# Fitting a minibinder to excinuclease ABC subunit C

A glutamate stands out on this target, its negative charge sitting beside a helical patch of valines, isoleucines and tyrosines. The protein is bacterial excinuclease ABC subunit C, possibly a single domain of it, and its partner is a 92-residue minibinder.

Target sequence: MQRSVNISQPEKSVSDNQRHPLLSDNDINTILVNGAQMSLSKLKRARSFNARIYYYAEIGVYLEVSLSRGAGITDATREQLQQIHKDATHIHMNANKRLALKS

Starting binder: SELKEALKNLGNKSFSERIEIMDENIESKEELEKFVKGIVESRVKKFGEKNKAKYIEEYIKFRVPPRLYFDTFPDLEDVKKAIKIFLKAIEQ

This is the structural model for those sequences.
């Protein structure tokens, strides 16, 4: 079983300290939207299948959290995350289609 | 209620106890997903209301790998195998 997808982390985003005042910002709507937008940017820049599925899954989890009706999560945030996820789906599907055409 | 009781306090259960619950009580991907979410939630609960940013960061970190398994493997038994590896990896 060499398919340990959970350790298949994309590039070295680990050292990314782009958490702009996020540790000082405790607004759940801002945290979710900013996080998903960052994942979408990484998805757009990803150069491998493994990176694309990882960032796509991240966006899916951001949306999942917003749909759990946690305290303070607004409908506007849910709608924004739904759109981010839709954009991610289109990018993911288009990348797969281009790969299939070239092979 | 029997499944509900089995899923209670998942965060305090050992790896072996979690495997036993999974093998004996879970018969669908939906139930397995609830089981996994419960384990991840109990792991990150300590960050909750005092540090929502950290809570979300940790939830994403531990929730994403299992989500990939559900998206990758169609059969429940294959997902269970992947989840067992995940549970071992996050053990302490």
């Amino acid at each position: 079983m060499q398919r340990s997808v959970n350790i298949s982390q994309p590039e070295k985003s680990v050292s990314d300290n782009q958490r702009h005042p996020l540790l000082s910002d405790n607004d759940i709507n801002t945290i979710l939207v900013n996080g998903a937008q960052m994942s979408l940017s990484k998805l757009k820049r990803a150069r491998s299948f493994n990176a694309r599925i990882y960032y796509y899954a991240e966006i899916g989890v951001y949306l999942e959290v917003s749909l759990s009706r946690g305290a303070g999560i607004t409908d506007a945030t849910r709608e924004q995350l739904q759109q981010i996820h839709k954009d991610a789906t289109h990018i993911h599907m288009n990348a797969n289609k281009r790969l299939a055409l070239k092979s | 209620s029997e499944l509900k009781e089995a899923l209670k306090n998942l965060g305090n259960k050992s790896f072996s106890e979690r495997i036993e619950i999974m093998d004996e009580n879970i018969e669908s991907k939906e139930e397995l997903e609830k089981f996994v979410k419960g384990i991840v939630e109990s792991r990150v609960k300590k960050f909750g209301e005092k540090n929502k940013a950290k809570y979300i960061e940790e939830y994403i970190k531990f929730r994403v790998p299992p989500r990939l398994y559900f998206d990758t493997f169609p059969d429940l038994e294959d997902v269970k195998k992947a989840i067992k590896i995940f549970l071992k990896a996050i053990e302490q």

That glutamate is target E64. From the binder's fourth helix, R63 and R67 form salt bridges to it and Y59 offers a hydrogen bond. Along the same helix, I56, I60, V64 and L68 lie against the neighbouring patch. Target residues are always marked as such; all others are the binder's.

Every structure here is modelled, and every verdict on binding is a prediction from that model, not a measurement. Each variant is compared with its parent, the best design so far.

## 1. E33R+E57Y

Problem: E33, in helix 3, sits near the like charge of target E64. What does E33R+E57Y do?

Solution: The modelled interface deteriorates sharply. R33 finds no lasting partner, while Y57 reaches target L23 from a previously unengaged position. The binder shifts, separating K37 from target E64 and I56 from target Y62, and breaking K52's backbone hydrogen bond to target N26. The starting design remains the parent.

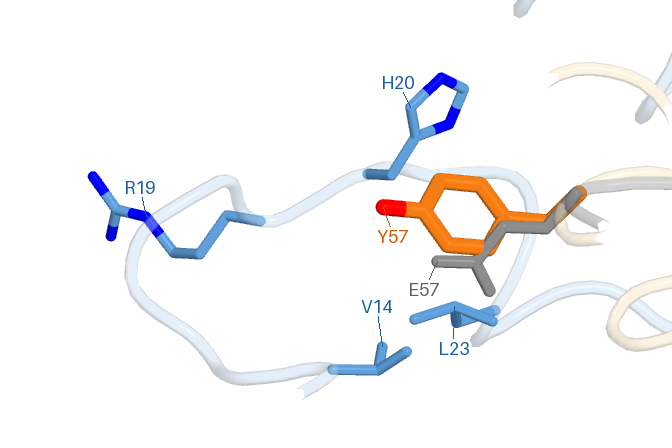
E57Y near target V14, R19, H20 and L23, with the old side chain gray, the new one orange and target residues blue. In every panel, a dashed line is a polar contact in that particular model; the text goes by what most predictions agree on, which may be fewer bonds.

## 2. E57Y+P65K

Problem: Neither E57 nor P65, both in helix 4, steadily touches the target. How does E57Y+P65K fare?

Solution: Again the modelled interface deteriorates greatly. Y57 only grazes target Y62, K65 engages nothing, and the binder moves, losing its contacts from K37 to target E64 and from K52 to target N26. Both shifted variants share E57Y, making it a suspect, though neither isolates it.

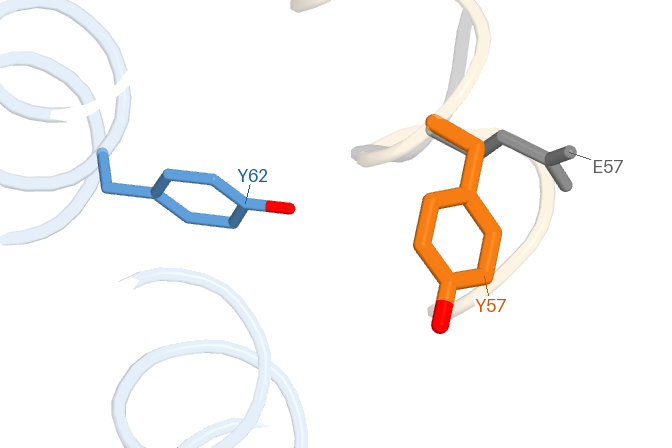
E57Y beside target Y62, with the old binder laid onto the new pose.

## 3. I56V+L68S+F73H+F86L

Problem: Suppose two aliphatic side chains shrink, while phenylalanines change in a loop and in helix 5. What follows from I56V+L68S+F73H+F86L?

Solution: The modelled interface deteriorates badly, and the binder cannot be placed reliably. In the parent, I56 nestles among target I28, I31, L32 and Y62, while L68 meets target I53 and A57. Lost hydrophobic packing is plausible, but no single swap can be blamed.

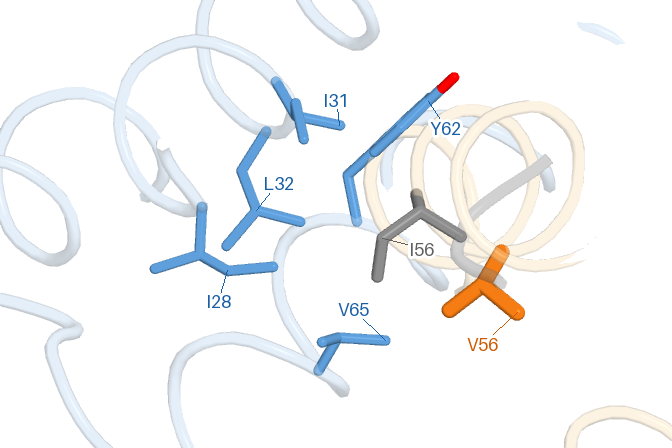
I56V overlaid on the parent's pose, among target I28, I31, L32 and Y62.

## 4. I60F+F73W

Problem: I60 lies midway along helix 4. What happens with the larger side chains of I60F+F73W?

Solution: A steep deterioration of the modelled interface follows, leaving no dependable arrangement. The parent's I60 fits against target E58, V61 and Y62. A rigid ring may not suit that space, although the loop swap could also matter.

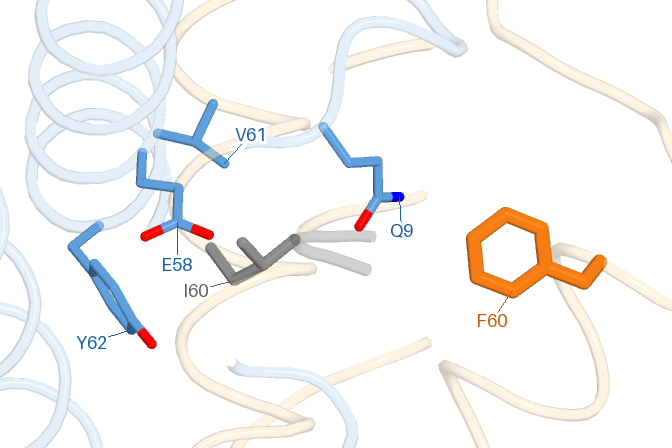
I60F superposed on the parent's pose, with target E58, V61 and Y62.

## 5. R63L+R67K

Problem: One arginine becomes hydrophobic and another stays positive. Where does R63L+R67K lead?

Solution: The modelled interface deteriorates severely, and the binder's position becomes uncertain. Both arginines cover target V61 and pair with target E64 in the parent. Leucine cannot form a salt bridge, and lysine lacks arginine's broad guanidinium group, so weakened charge pairing is a likely contributor.

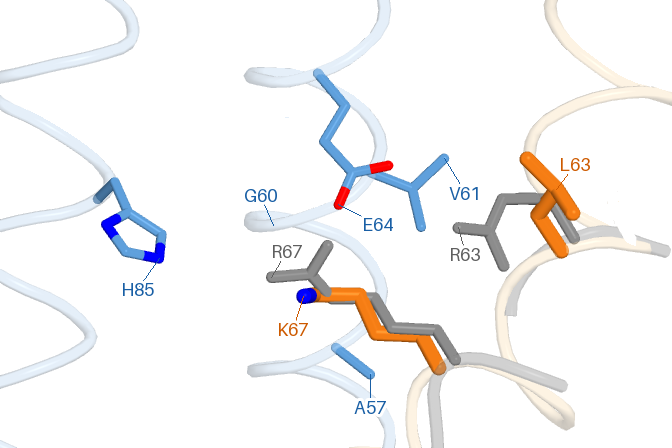
R63L+R67K with target A57, G60, V61 and E64.

## 6. E57Q+I60W

Problem: What if helix 4 loses a charge and gains an indole ring, through E57Q+I60W?

Solution: The modelled interface deteriorates heavily, with no convincing placement. E57 has no stable contact to lose, which directs suspicion toward tryptophan crowding target E58, V61 and Y62, where isoleucine fits.

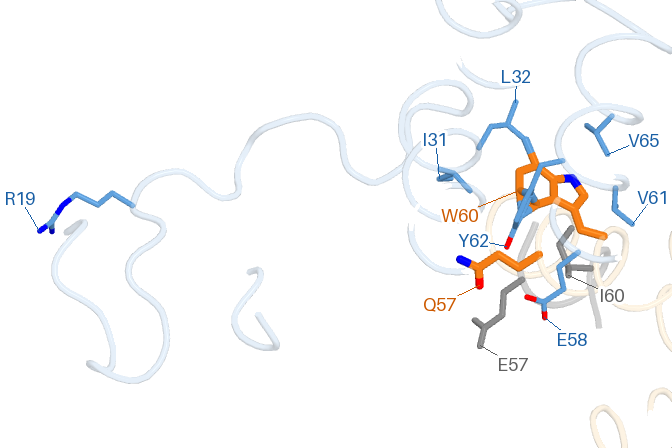
E57Q+I60W with target residues including E58, V61 and Y62.

## 7. I60Q+F86H

Problem: How does the site respond to the polar side chains of I60Q+F86H?

Solution: Here the modelled interface deteriorates markedly, and no clear binding mode emerges. Glutamine would put an amide where I60 meets target V61 and Y62, and burying an amide without hydrogen-bond partners is costly. F86 has no steady target contact, so its swap might act through the fold.

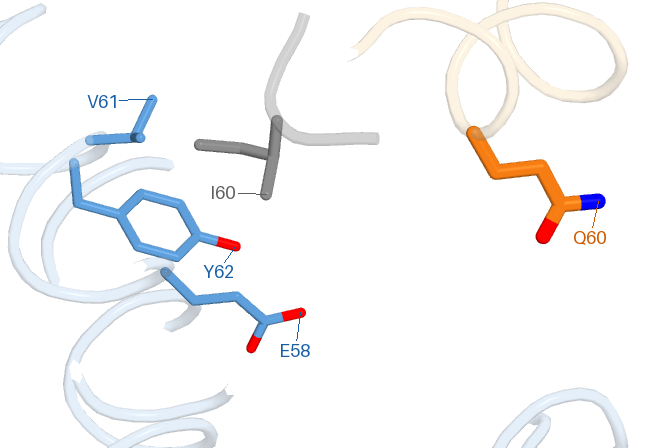
I60Q laid onto the parent's pose beside target E58, V61 and Y62.

## 8. E33F+I60M+F73M+F86W

Problem: Every incoming residue in E33F+I60M+F73M+F86W is hydrophobic. What would you expect?

Solution: The modelled interface holds about level. M60 keeps isoleucine's contacts with target E58, V61 and Y62, probably because a flexible nonpolar chain can adapt to the same space. F33 brushes target E64, M73 and W86 stay unengaged, and V64 loses target A57. The parent is retained.

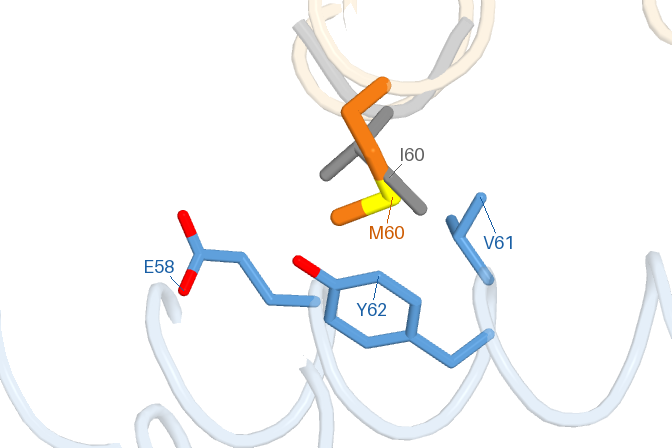
I60M against target E58, V61 and Y62.

## 9. E27D+P65A+R67K+Y69F

Problem: Most swaps in E27D+P65A+R67K+Y69F preserve chemical character. What is their combined effect?

Solution: The modelled interface deteriorates by a wide margin. K67 still lies against target G60 and V61, but lacks arginine's contact with target A57 and salt bridge to target E64. K52 also parts from target N26, and V64 from target V61. The other swapped positions make no lasting contact before or after, though indirect effects remain possible.

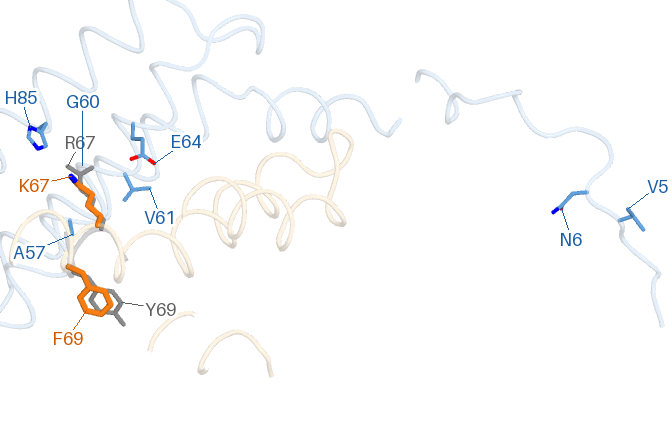
R67K+Y69F with target residues including A57, G60, V61 and E64.

## 10. K52R+I56A

Problem: Near the beginning of helix 4, what does K52R+I56A bring?

Solution: It brings a large deterioration of the modelled interface, with no trustworthy placement. K52's hydrogen bond to target N26 uses its backbone, which arginine could also supply. The likelier cause is that alanine cannot fill I56's space against target I28, I31, L32 and Y62.

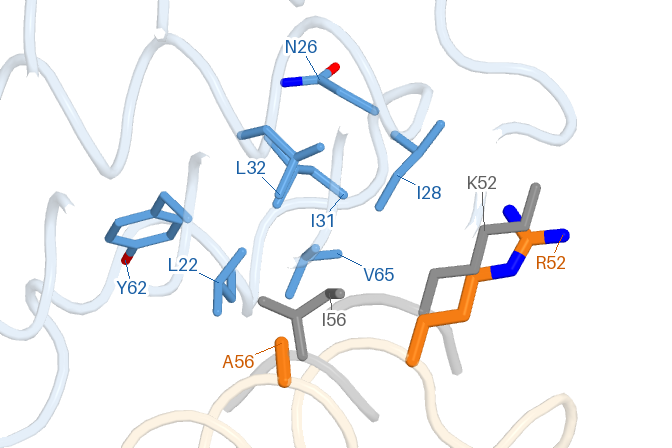
K52R+I56A with target N26, I28, I31, L32 and Y62.

## 11. E49W+P65T

Problem: E49, at the end of helix 3, only skims target N26. How does E49W+P65T turn out?

Solution: The modelled interface deteriorates strongly. W49 gains packing against target I28 and A71, while T65 remains unengaged. The binder shifts, losing K52's hydrogen bond to target N26 and I56's contact with target Y62. New contacts can apparently come at the expense of existing ones.

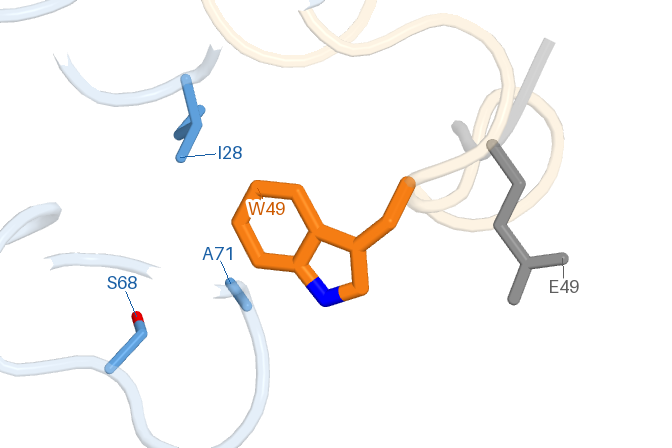
E49W near target I28, S68 and A71.

## 12. K50H+I60V+V64H+F86W

Problem: Position 60 shrinks as position 64 grows. What comes of K50H+I60V+V64H+F86W?

Solution: The modelled interface deteriorates drastically, leaving the docking unresolved. The parent's V64 sits among target Y54, A57, E58 and V61, where histidine may be too large and polar. Valine at 60 may also underfill its space. The swaps' effects cannot be separated.

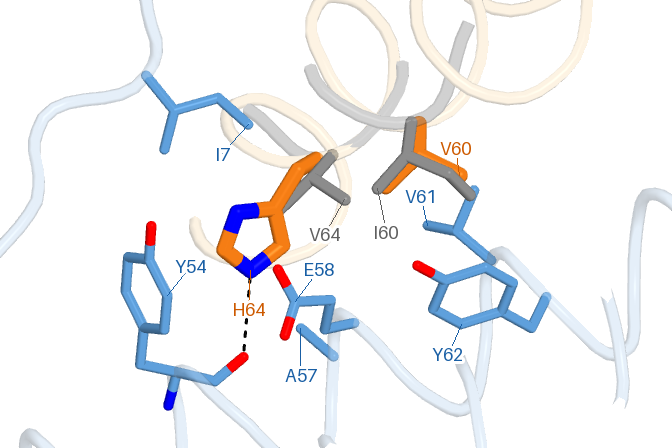
I60V+V64H with target Y54, A57, E58, V61 and Y62.

## 13. I60N+R67I

Problem: I60N+R67I makes a hydrophobic position polar and a charged one hydrophobic. What results?

Solution: The modelled interface deteriorates greatly, and the binder has no reliable position. Asparagine seems poorly suited to I60's place against target V61 and Y62, while isoleucine cannot reproduce R67's salt bridge to target E64. Either could be responsible.

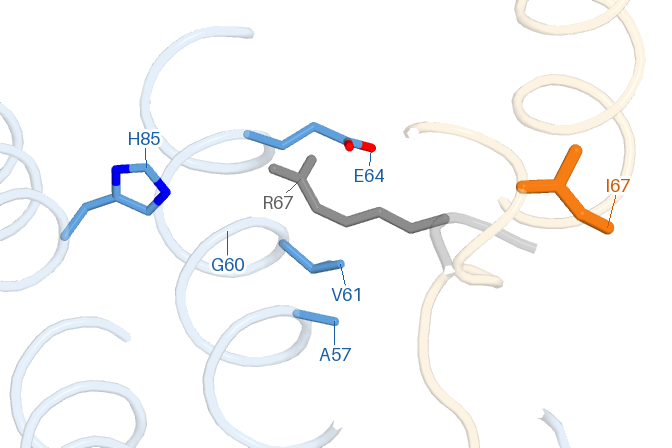
R67I overlaid on the parent's pose, near target A57, G60, V61 and E64.

## 14. K37S+N51G+V64A+D71L

Problem: Side chains shrink in helix 3, a loop and helix 4, while an aspartate becomes leucine. How does K37S+N51G+V64A+D71L do?

Solution: The modelled interface improves. Where D71 makes no steady contact, L71 packs against target I53, Y56 and A57, plausibly extending helix 4's hydrophobic face. S37 hydrogen-bonds to target E64, replacing lysine's packing, and E33 no longer sits close to that charge. A64 keeps target Y54 and E58 but gives up target A57 and V61.

Also lost are N51's light touch and K52's hydrogen bond at target N26, along with I56's contact with target Y62. Credit belongs to the swaps together, and this variant becomes the parent.

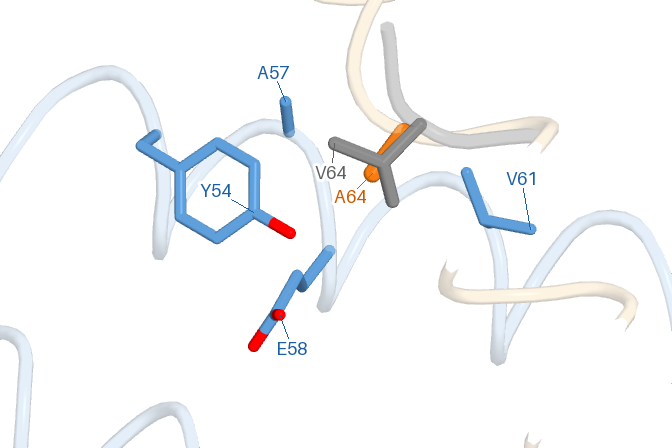
V64A beside target Y54, A57, E58 and V61.

## 15. R63Y+L68R

Problem: On this new parent, R63Y+L68R effectively moves an arginine along helix 4. What happens?

Solution: The modelled interface deteriorates sharply, without a credible placement. Tyrosine cannot replace R63's salt bridge to target E64, and R68 puts a long, charged chain where leucine touches target I53. Both may contribute.

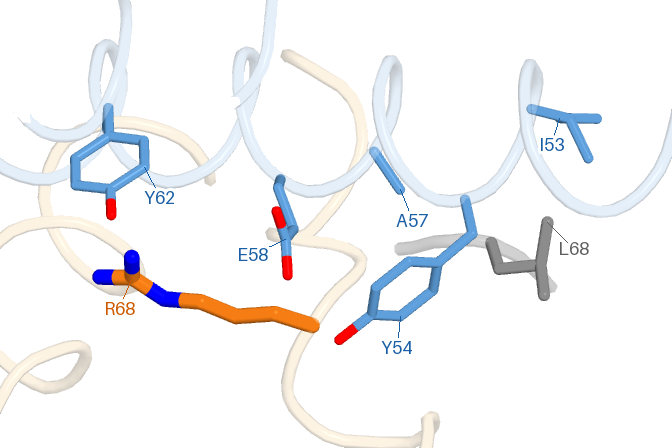
L68R laid onto the parent's pose, near target I53, Y54 and A57.

## 16. F15E+Y55K+R63G+Y69M

Problem: What should we expect when aromatics in helices 2 and 4 change alongside an arginine, in F15E+Y55K+R63G+Y69M?

Solution: The modelled interface deteriorates severely, and the complex is poorly defined. Glycine removes the side chain that meets target V61 and E64, and tends to destabilize helices. The replaced aromatics lack stable target contacts but may support the binder's fold.

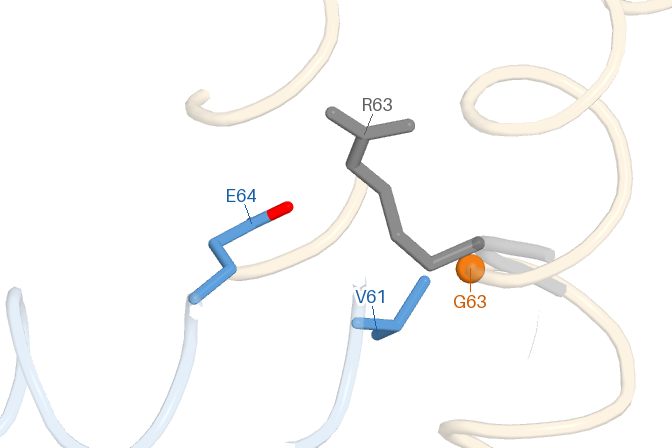
R63G superposed on the parent's pose, with target V61 and E64.

## 17. S37T+L68S

Problem: S37T+L68S adds a methyl group in helix 3 and trades leucine for serine in helix 4. Which way does it go?

Solution: The modelled interface improves, and both swaps are carried forward. T37 merely brushes target E64, losing serine's hydrogen bond. S68 lightly touches target I53, Y54 and A57 in place of leucine's packing on target I53. These contacts do not explain the gain. L68S also appears in variant 3, a reminder that a poor combination does not condemn each of its swaps.

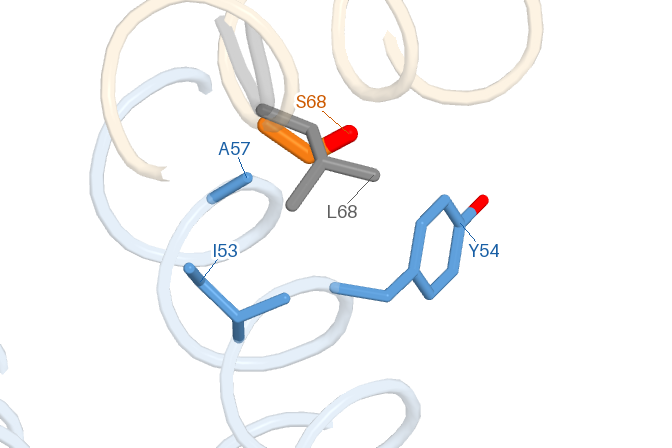
L68S beside target I53, Y54 and A57.

## 18. K52R+Y59D+R63K+L71I

Problem: All of K52R+Y59D+R63K+L71I falls along helix 4. How does it compare with its parent?

Solution: The modelled interface deteriorates steeply, with no secure placement. The parent's Y59 covers target V61 and V65 and hydrogen-bonds to target E64; aspartate would remove the ring and probably repel that glutamate. Lysine may alter R63's salt bridge, and isoleucine L71's fit against target I53, Y56 and A57. No swap is isolated.

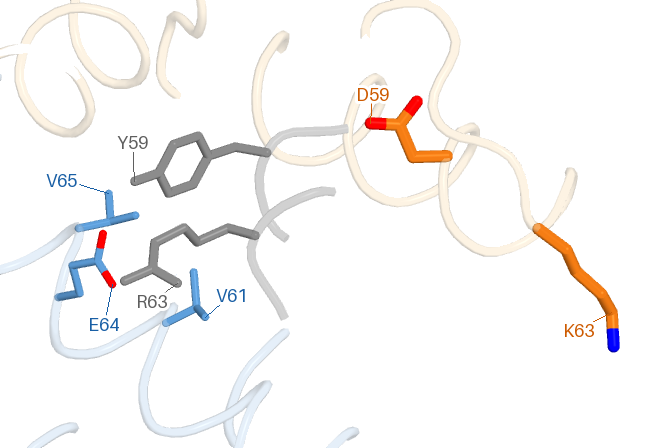
Y59D+R63K overlaid on the parent's pose, with target V61, E64 and V65.

## What this target wants

Variant 17 is the best design, with a confidently modelled interface that improves greatly on the start. Relative to that start, it carries K37T+N51G+V64A+L68S+D71L.

Final binder: SELKEALKNLGNKSFSERIEIMDENIESKEELEKFVTGIVESRVKKFGEKGKAKYIEEYIKFRAPPRSYFLTFPDLEDVKKAIKIFLKAIEQ

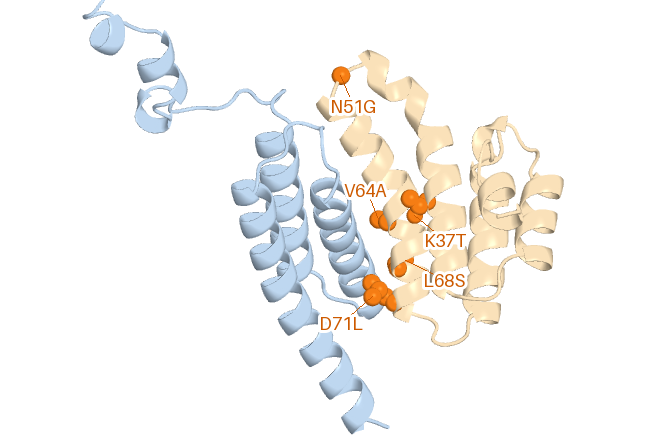
The final complex, with the target pale blue, the binder pale orange and side chains that differ from the start as orange spheres.

The predictions favor an interface carried by helix 4. At one end, A53 and I56 cover target I31, with I56 also reaching target L32. In the middle, position 60 suits isoleucine or methionine against target E58, V61 and Y62. Farther along, small A64 and P65 meet target Y54, serine is accommodated at 68, and hydrophobic L71 covers target I53, Y56 and A57.

Around target E64, the favored partners are Y59 for a hydrogen bond and R63 for a salt bridge, both also lying against target V61. R67 packs along target A57, G60 and V61, without its original salt bridge in the final model.

Because every variant combines swaps, the cautions are inferences. The predictions disfavor shrinking I56, putting aromatic, polar or smaller residues at 60, enlarging 64 to histidine, and replacing Y59, R63 or R67. They also argue against adding aromatics at 49 or 57, which accompanies a shifted binder and the loss of existing contacts.